# Designing a nanobody against a phosphate transport regulator

The target is a phosphate transport regulator from Gammaproteobacteria, or possibly one domain of it. The site is a helical surface where acidic and basic side chains mingle with a few hydrophobic ones.

Target sequence: MVVNFGIPEEMQEEFLHYVKRSLDAIHQAHRVIEEMDKLLETGFKGRELKLVNDMIQELDSIEDDTDQMQIKLRKMLYTIESRYNPIDVMFLYKIIEWVGVLADQAQRVGSRIELMLARS

Starting nanobody (VHH): QVQLQESGGGLVQAGGSLRLSCAASGSYVIINEMGWYRQAPGKQRELVAAIETYGDTKYANSVKGRFTISRDNAANTVYLQMNSLKPEDTAVYYCNVVREPYSSNAEEYWGQGTQVTVSS

Predicted complex (target, then binder):
Amino acid sequence: MVVNFGIPEEMQEEFLHYVKRSLDAIHQAHRVIEEMDKLLETGFKGRELKLVNDMIQELDSIEDDTDQMQIKLRKMLYTIESRYNPIDVMFLYKIIEWVGVLADQAQRVGSRIELMLARS
Amino acid sequence: QVQLQESGGGLVQAGGSLRLSCAASGSYVIINEMGWYRQAPGKQRELVAAIETYGDTKYANSVKGRFTISRDNAANTVYLQMNSLKPEDTAVYYCNVVREPYSSNAEEYWGQGTQVTVSS
């Protein structure tokens, strides 16, 4: 279901940053996959392996950011929630959660690749 | 740690076209904004165009409709397509990138510059 209601004005800037940073995680996971394809095609060269590992470390940093942003957004919502319809507040908490799940899944891609590389 | 490699400058006749490119090489990080500034002799450096990771653009009024900025996020590379060039576009063009980590200050990097000369 698509819910079409506005993000509270107090939260709009931080929510936009959170969404953009969560998209960064997905983007970085995609870059890791593409670089992994190159690594497999060219053999496991040290330079390419280092680059993939560095990208995964950056992906971990992005996910840490989104975790902090999620915590901040939940605190902001908690302080203003009494001024809004309770059902709308419930959907806002869910939207914040759903955006975070995307970043978490992106990080899990990186962690699985990192584990594969450690075993090889 | 972001290193910039610019290319595509040169001499062109008025009405002609050039395409500038700038790669953020060795880049395992997400670059938040990439763009081009220019500086003509005796003038201050001015923004030409900038593009954010997810597509938002801004242009100097003097180049709107003639210049198009784009980026390849996977390659961390920005392009400036310059059409209908005029002698007043003659300047050194500088690549500029901005990285905005959540928990630290924004980081800004500049290229060495590439000369664009438009003859009448």
């Amino acid at each position: 279901m698509v819910v079409n209601f506005g993000i509270p004005e107090e939260m709009q800037e931080e929510f936009l940053h959170y969404v953009k940073r969560s998209l960064d995680a997905i983007h970085q996971a995609h870059r890791v996959i593409e670089e992994m394809d190159k690594l497999l095609e060219t053999g496991f060269k040290g330079r390419e392996l280092k680059l993939v590992n560095d990208m995964i470390q950056e992906l971990d940093s992005i996910e840490d950011d989104t975790d902090q942003m999620q915590i901040k957004l939940r605190k902001m919502l908690y302080t203003i929630e009494s001024r809004y319809n309770p059902i709308d507040v419930m959907f806002l908490y869910k939207i914040i959660e759903w955006v975070g799940v995307l970043a978490d899944q992106a990080q899990r891609v990186g962690s699985r690749i990192e584990l594969m590389l450690a075993r090889s | 740690q972001v290193q910039l490699q610019e290319s595509g400058g040169g001499l062109v006749q008025a009405g002609g076209s050039l395409r500038l490119s700038c790669a953020a090489s060795g880049s395992y990080v997400i670059i938040n904004e990439m763009g081009w500034y220019r500086q003509a002799p005796g003038k201050q450096r001015e923004l030409v165009a900038a593009i954010e990771t997810y597509g938002d653009t801004k242009y100097a009024n003097s180049v709107k409709g003639r210049f198009t900025i784009s980026r390849d996020n996977a390659a961390n590379t920005v392009y400036l397509q310059m059409n209908s060039l005029k002698p007043e576009d003659t300047a050194v063009y500088y690549c500029n990138v901005v990285r905005e980590p959540y928990s630290s200050n924004a980081e800004e990097y500049w290229g060495q510059g590439t000369q664009v000369t438009v003859s009448s």

Every structure and binding outcome here is a computational prediction, not a measurement. Numbering runs sequentially along each chain rather than by an antibody scheme.

All three binding loops reach the target at the start. In CDR1, Tyr28 rests against target Asp54 and Met55, and Ile30 against target Asp24 and His27. In CDR2, Glu52 pairs with target Lys20, and Tyr54 hydrogen-bonds to target Asp24. In CDR3, Arg99 pairs with target Glu58. Each design modifies the current lead, the best so far, beginning with this sequence.

## Asn32 to His, Tyr102 to Phe

How does this design bind compared with the start? About equally well, by prediction, so neither substitution is kept. His32 hydrogen-bonds to target Asp24, which asparagine only grazed. Phe102, lacking the hydroxyl, stays on target Met69 but trades target Asp65 and Gln68 for Arg21. Gains and losses may cancel.

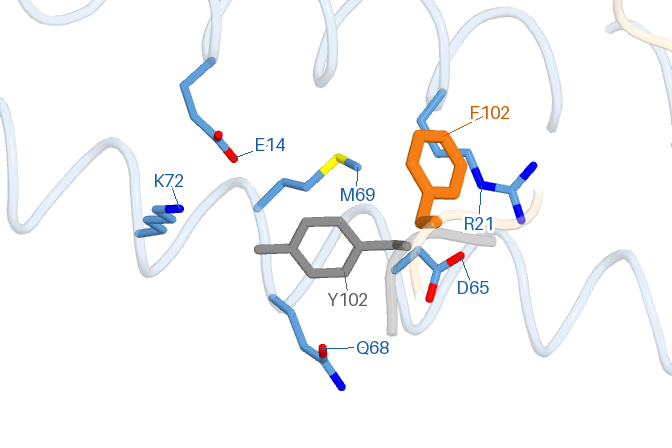
Tyr102 to Phe, old side chain in gray and new in orange, with target residues including Arg21, Asp65 and Met69 in blue. In every panel, a dashed line is a polar contact in that particular model; the description keeps to bonds found in a majority of the models.

## Tyr28 to Lys

Does lysine here push affinity up or down? Down, the prediction says. Tyr28 lay against target Asp54 and Met55 and made a backbone hydrogen bond to target Gln28; the variant cannot be placed reliably. A flexible, charged chain may be a poor replacement for a ring beside methionine, despite the acid nearby.

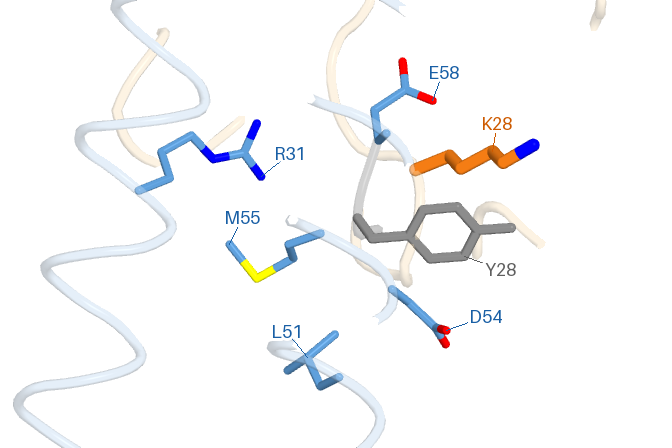
Tyr28 to Lys, with target Arg31, Asp54 and Met55.

## Tyr28 to Phe, Glu52 to Asp, Glu100 to Ser

How does this trio look for binding? Promising: predicted binding improves, and it becomes the current lead. Phe28 keeps tyrosine's contacts, and the shorter Asp52 keeps the salt bridge to target Lys20. Ser100 hydrogen-bonds to target Arg21, where glutamate had no stable partner.

Elsewhere, binder Tyr54 and Asp56 also engage target Lys20, and binder Asn32 bonds to target Asp24, while binder Ala74 and Tyr102 each lose a contact. The richer polar network may explain the gain, but no single substitution can be credited.

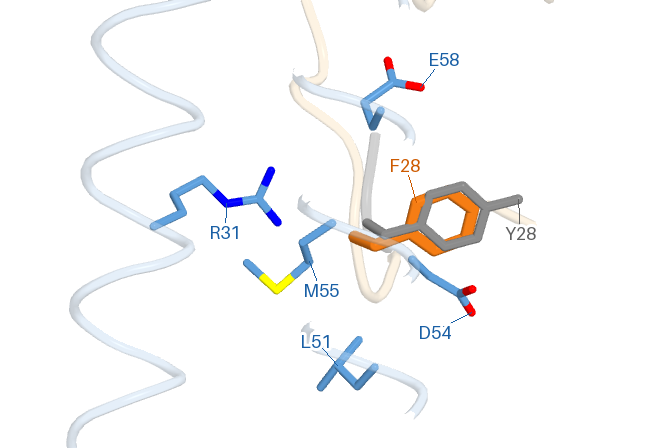
Tyr28 to Phe, with target Leu51, Asp54 and Met55.

## Ile30 to Asn, Asn32 to Tyr, Ser100 to Lys

What consequence do these substitutions have? Predicted binding becomes far weaker, and no dependable complex emerges. In the current lead, Ile30 and Asn32 meet target Asp24, and Ser100 bonds to target Arg21. Lost hydrophobic packing, crowding by tyrosine or repulsion between lysine and arginine could each contribute.

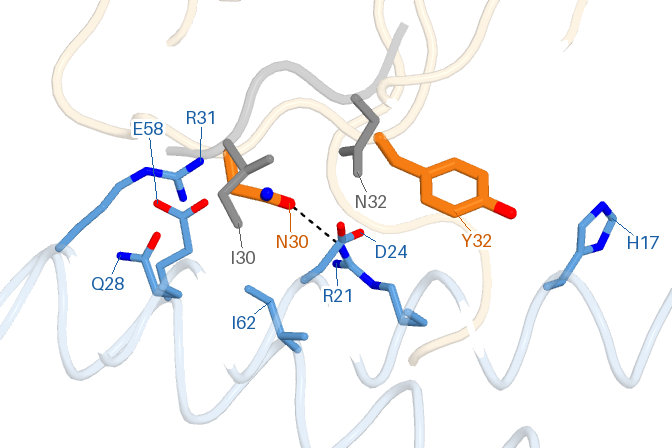
Ile30 to Asn and Asn32 to Tyr, with target Arg21, Asp24 and Gln28.

## Phe28 to Tyr

Weaker or stronger with the hydroxyl restored? Neither, by prediction, so Phe28 stays. Tyrosine keeps target Met55 and exchanges target Asp54 for Leu51, while binder positions 28 and 29 lose their backbone hydrogen bonds. The hydroxyl appears to offer no net benefit.

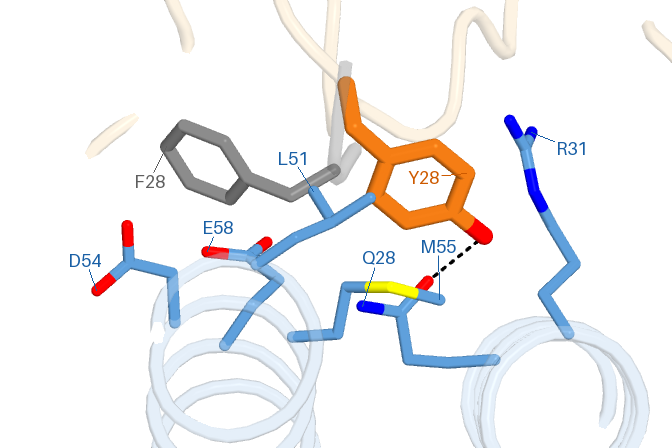
Phe28 to Tyr, with target Gln28, Leu51 and Met55.

## Asp52 to Glu, Arg99 to Ala, Ser103 to Arg

How does this design compare with the current lead? It is predicted to bind far more weakly, and its position is uncertain. Glu52 has paired with target Lys20 before, so suspicion falls on the others. Alanine cannot replace Arg99's salt bridge to target Glu58, and arginine may not fit where Ser103 bonded to target Asp65.

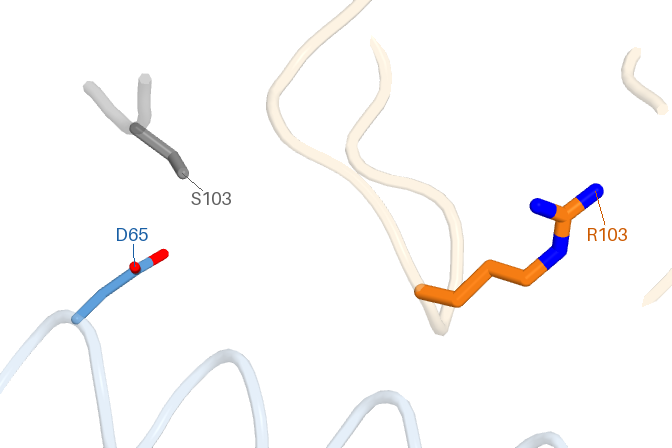
Ser103 to Arg, with target Asp65, the variant overlaid on the earlier design's pose.

## Phe28 to Gly

Does removing this side chain send affinity up or down? Up, by prediction, giving a new current lead. Gly28 gives up the ring's packing against target Asp54 and Met55 but retains the backbone bond to target Gln28.

Other binder residues gain: Ser27 hydrogen-bonds to target Asp54, Ile30 makes a backbone bond to target Glu58, and Tyr102 meets target Arg21. Glycine permits unusual backbone angles, which may let CDR1 settle more favorably.

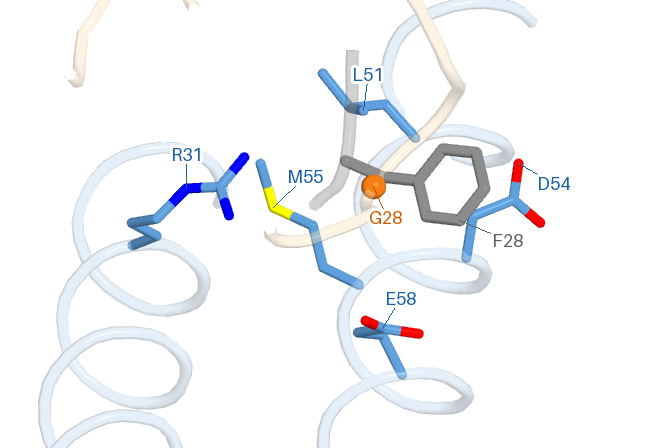
Phe28 to Gly, with target Asp54, Met55 and Glu58.

## Gly28 to Ser

How does a small serine look here? Poor: predicted binding deteriorates sharply. Ser28 loses the bond to target Gln28 and only brushes target Arg31 and Met55. The new bonds from binder Ser27 and Ile30 vanish, along with Val29's packing against target Glu58. This suggests that glycine's backbone freedom matters more than small size.

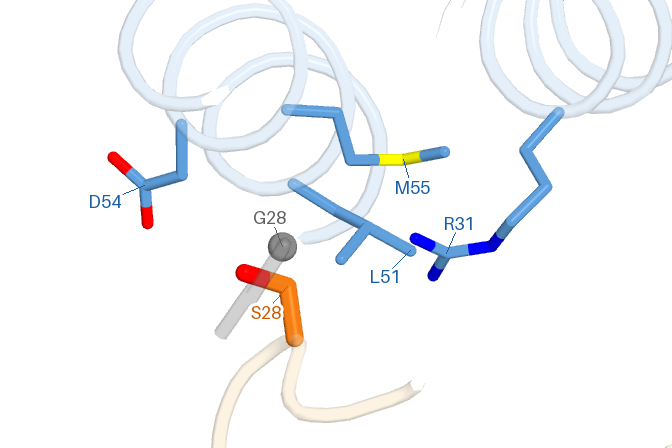
Gly28 to Ser, with target Arg31, Asp54 and Met55.

## Asp52 to Ser, Ser103 to Asn

What does this pair do to binding? It becomes far weaker in the prediction, with no trustworthy arrangement to inspect. Asp52 paired with target Lys20, whereas Ser103 only skimmed target Asp65. The lost charge is the likelier cause, though it is not tested alone.

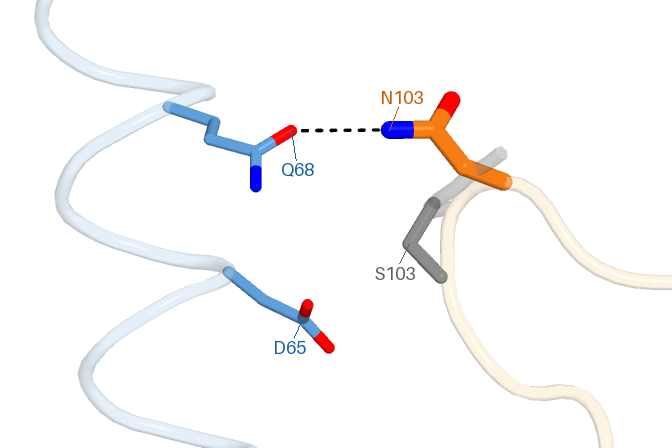
Ser103 to Asn, with target Asp65 and Gln68.

## Gly28 to Asn, Ile30 to Arg, Ser100 to Phe

Weaker or stronger with three larger side chains? Far weaker, by prediction, and the new contacts are uncertain. Gly28 and Ile30 both sat against target Gln28, where added bulk and charge may disturb the loop. Phenylalanine also lacks the hydroxyl that Ser100 offered target Arg21.

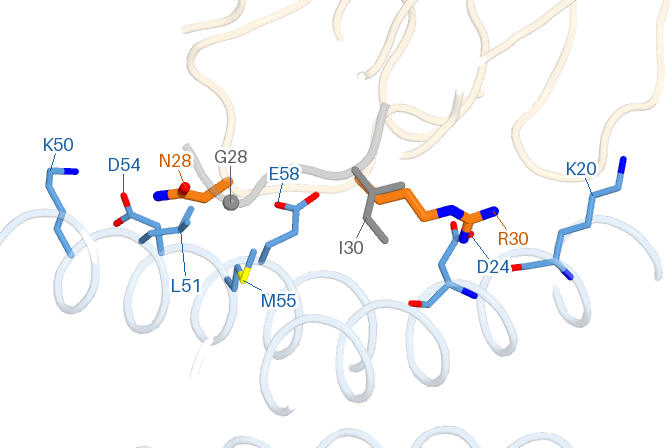
Ile30 to Arg and Gly28 to Asn, overlaid on the earlier design's pose, with target Asp24, Asp54 and Glu58.

## Gly28 to Arg, Val29 to Ile, Asp56 to Glu

How does this variant bind beside the current lead? Far more weakly, according to the prediction. Arg28 trades the bond to target Gln28 for a salt bridge to target Glu35 and packing against target Leu51. Ile29 loses valine's contact with target Glu58, while Glu56 still pairs with target Lys20. Binder Ser27 and Ile30 lose their hydrogen bonds, a cost the extra salt bridge apparently cannot repay.

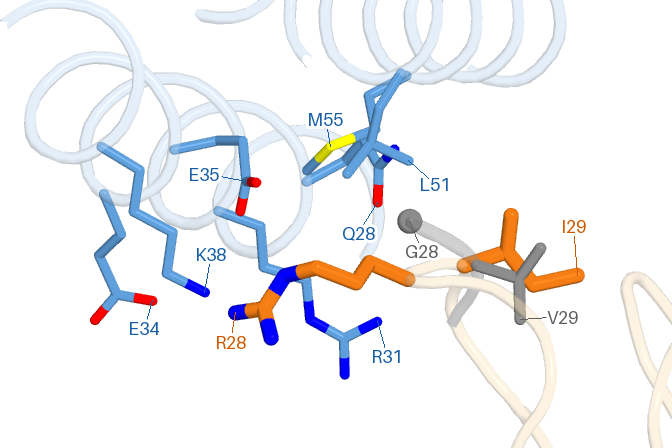
Gly28 to Arg and Val29 to Ile, with target Gln28, Glu35 and Leu51, the old binder overlaid on the new pose.

## Ser27 to Ala, Tyr102 to Glu, Ser103 to Lys

Would you expect these to move affinity up or down? Predicted affinity goes far down. Ala27 cannot keep serine's bond to target Asp54, and binder Ile30 loses its backbone bond. Glu102 abandons the ring's packing against target His17, Arg21 and Met69. Neither it nor Lys103, replacing a serine near target Asp65, finds a lasting partner.

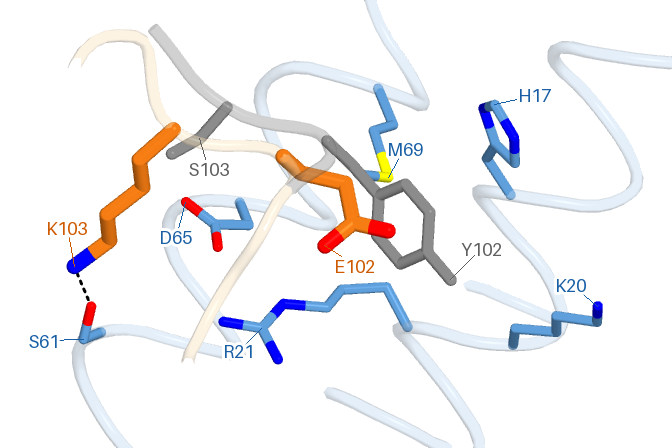
Tyr102 to Glu and Ser103 to Lys, with target His17, Arg21, Asp65 and Met69.

## Ile30 to Val, Arg99 to Tyr, Ser103 to Met

How does this combination look? Poor: computed binding falls steeply, without a reliable placement. Valine offers less surface than Ile30 laid against target Asp24, Gln28 and Ile62. Tyrosine cannot form Arg99's salt bridge, and methionine adds bulk near target Asp65. Any of these could contribute.

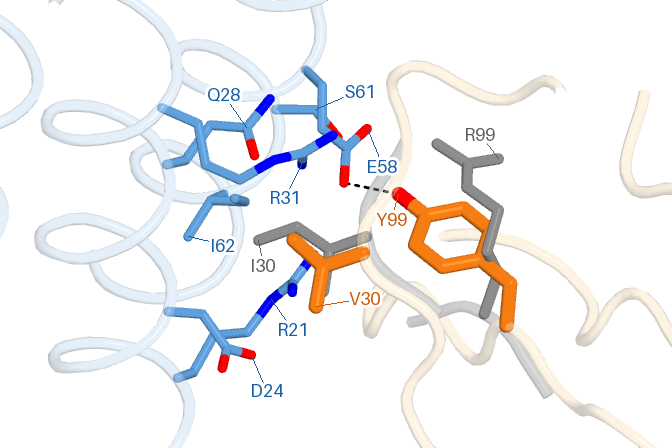
Ile30 to Val and Arg99 to Tyr, with target Asp24, Gln28, Glu58 and Ile62.

## Ile30 to Leu, Tyr54 to Lys, Tyr102 to Thr

What follows from these three substitutions? Modelled binding becomes far weaker, and the geometry is unresolved. Tyr54 lay against target Lys20, Leu23 and His27 while making several hydrogen bonds, and Tyr102 covered the patch around target Met69. Removing both rings plausibly costs much packing; leucine's different branching cannot be judged separately.

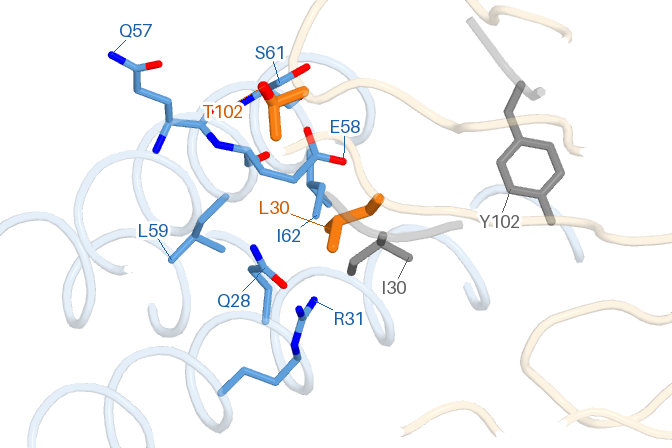
Ile30 to Leu and Tyr102 to Thr, overlaid on the earlier design's pose, with target Gln28, Glu58 and Ile62.

## Arg99 to Tyr

Weaker or stronger with this substitution alone? Far weaker, the prediction says. Tyr99 still touches and hydrogen-bonds to target Glu58, but the salt bridge is gone. Binder Ser27, Ile30 and Ser100 lose their existing hydrogen bonds, and new contacts with target Arg31, His27 and Asp65 do not compensate. Arginine's charge and reach seem to support the wider interface.

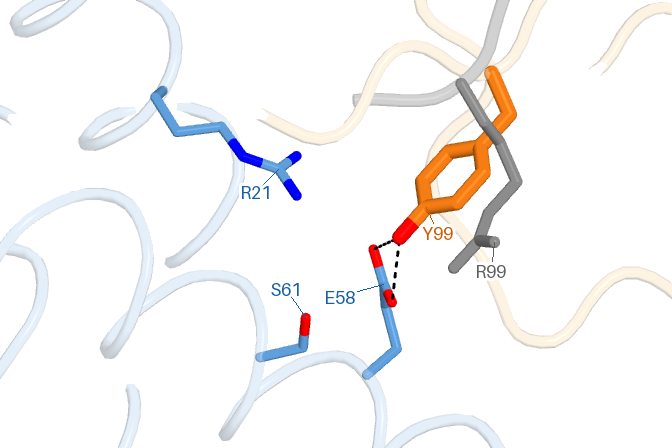
Arg99 to Tyr, with target Arg21, Glu58 and Ser61.

## Gly28 to Tyr, Val29 to Ile, Arg99 to Lys

How does this design bind relative to the current lead? More weakly, by prediction. Lys99 preserves the salt bridge to target Glu58, Tyr28 lies against target Leu51, Asp54 and Met55, and Ile29 swaps packing against target Glu58 for a backbone bond to target Arg31. Yet binder Ser27 and Ile30 again lose their hydrogen bonds, probably because glycine is gone.

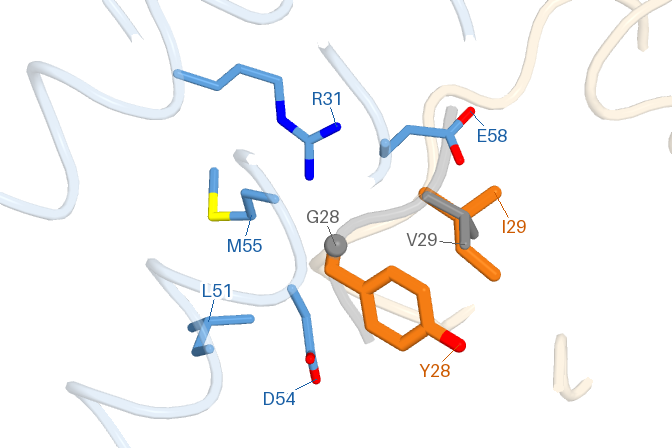
Gly28 to Tyr and Val29 to Ile, with target Arg31, Leu51, Asp54 and Met55.

## Gly28 to Arg, Thr53 to Ile, Tyr54 to Ser

Do these push affinity up or down? Far down in the prediction, with no convincing bound structure. Thr53 hardly reached target Asp24, so the likelier losses are glycine's flexibility and Tyr54's broad contact with target Lys20, Leu23 and His27, which serine is too short to reproduce.

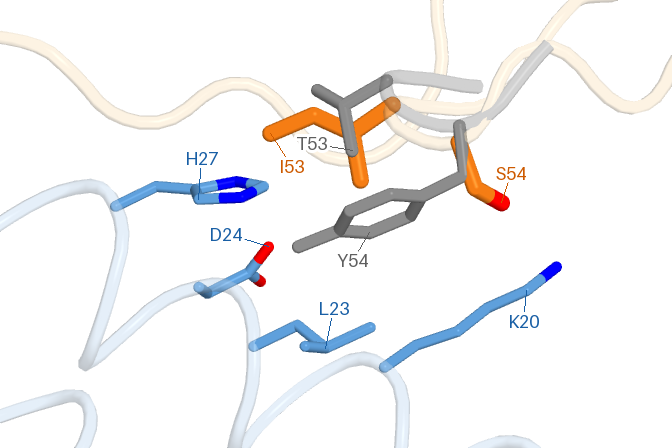
Tyr54 to Ser and Thr53 to Ile, overlaid on the earlier design's pose, with target Lys20, Leu23, Asp24 and His27.

## Ile30 to Phe, Asn32 to Ser

How does this pair look for binding? Promising: predicted binding improves, and both are kept. Phe30 retains isoleucine's contacts and extends its packing to target His27 and Glu58. Ser32 keeps asparagine's bond to target Asp24 and adds one to target Arg21.

Binder Arg99 gains packing against target Glu58 as Val29 loses it, and binder Tyr102 leaves target Arg21. The smaller serine may make room for the ring, but their contributions are not separated.

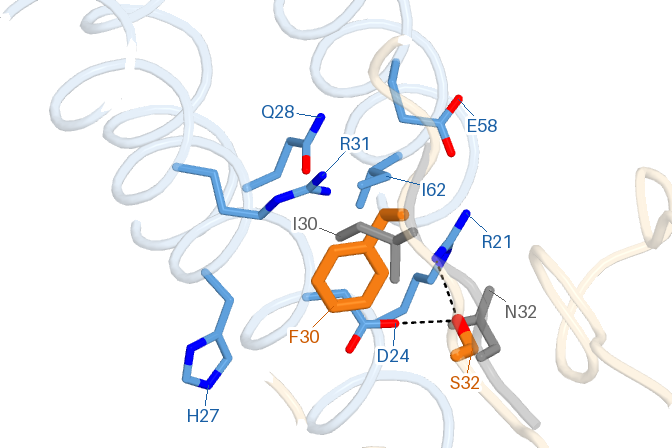
Ile30 to Phe and Asn32 to Ser, with target Arg21, Asp24, His27, Glu58 and Ile62.

## What this target wants from a binder

That last design is the best overall, predicted to bind far better than the start through a confidently modelled interface. It carries Tyr28 to Gly, Ile30 to Phe, Asn32 to Ser, Glu52 to Asp and Glu100 to Ser.

Final sequence: QVQLQESGGGLVQAGGSLRLSCAASGSGVFISEMGWYRQAPGKQRELVAAIDTYGDTKYANSVKGRFTISRDNAANTVYLQMNSLKPEDTAVYYCNVVRSPYSSNAEEYWGQGTQVTVSS

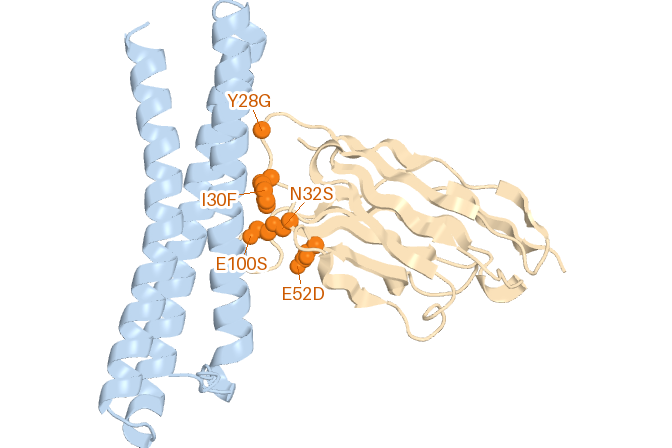
The final complex, target in pale blue and binder in pale orange, with side chains that differ from the start as orange spheres.

In CDR1, the predictions favor glycine at binder position 28, apparently so that Ser27 can bond to target Asp54 and the backbone at position 30 to target Glu58. They also favor an aromatic ring at position 30 together with a small hydrogen-bonding residue at 32, facing target Arg21 and Asp24.

In CDR2, they favor acids at binder positions 52 and 56 around target Lys20, with Tyr54 supplying both packing and hydrogen bonds. In CDR3, they favor positively charged Arg99 against target Glu58, small polar residues at 100 and 103 for target Arg21 and Asp65, and a ring at 102 against target Met69.

Gly28 and Arg99 have the firmest support because single substitutions test them; the other preferences come from combinations. The predictions argue against adding a side chain at position 28, removing the charged partners of target Lys20 or Glu58, stripping the rings from positions 54 and 102, or putting bulky residues at 100 and 103.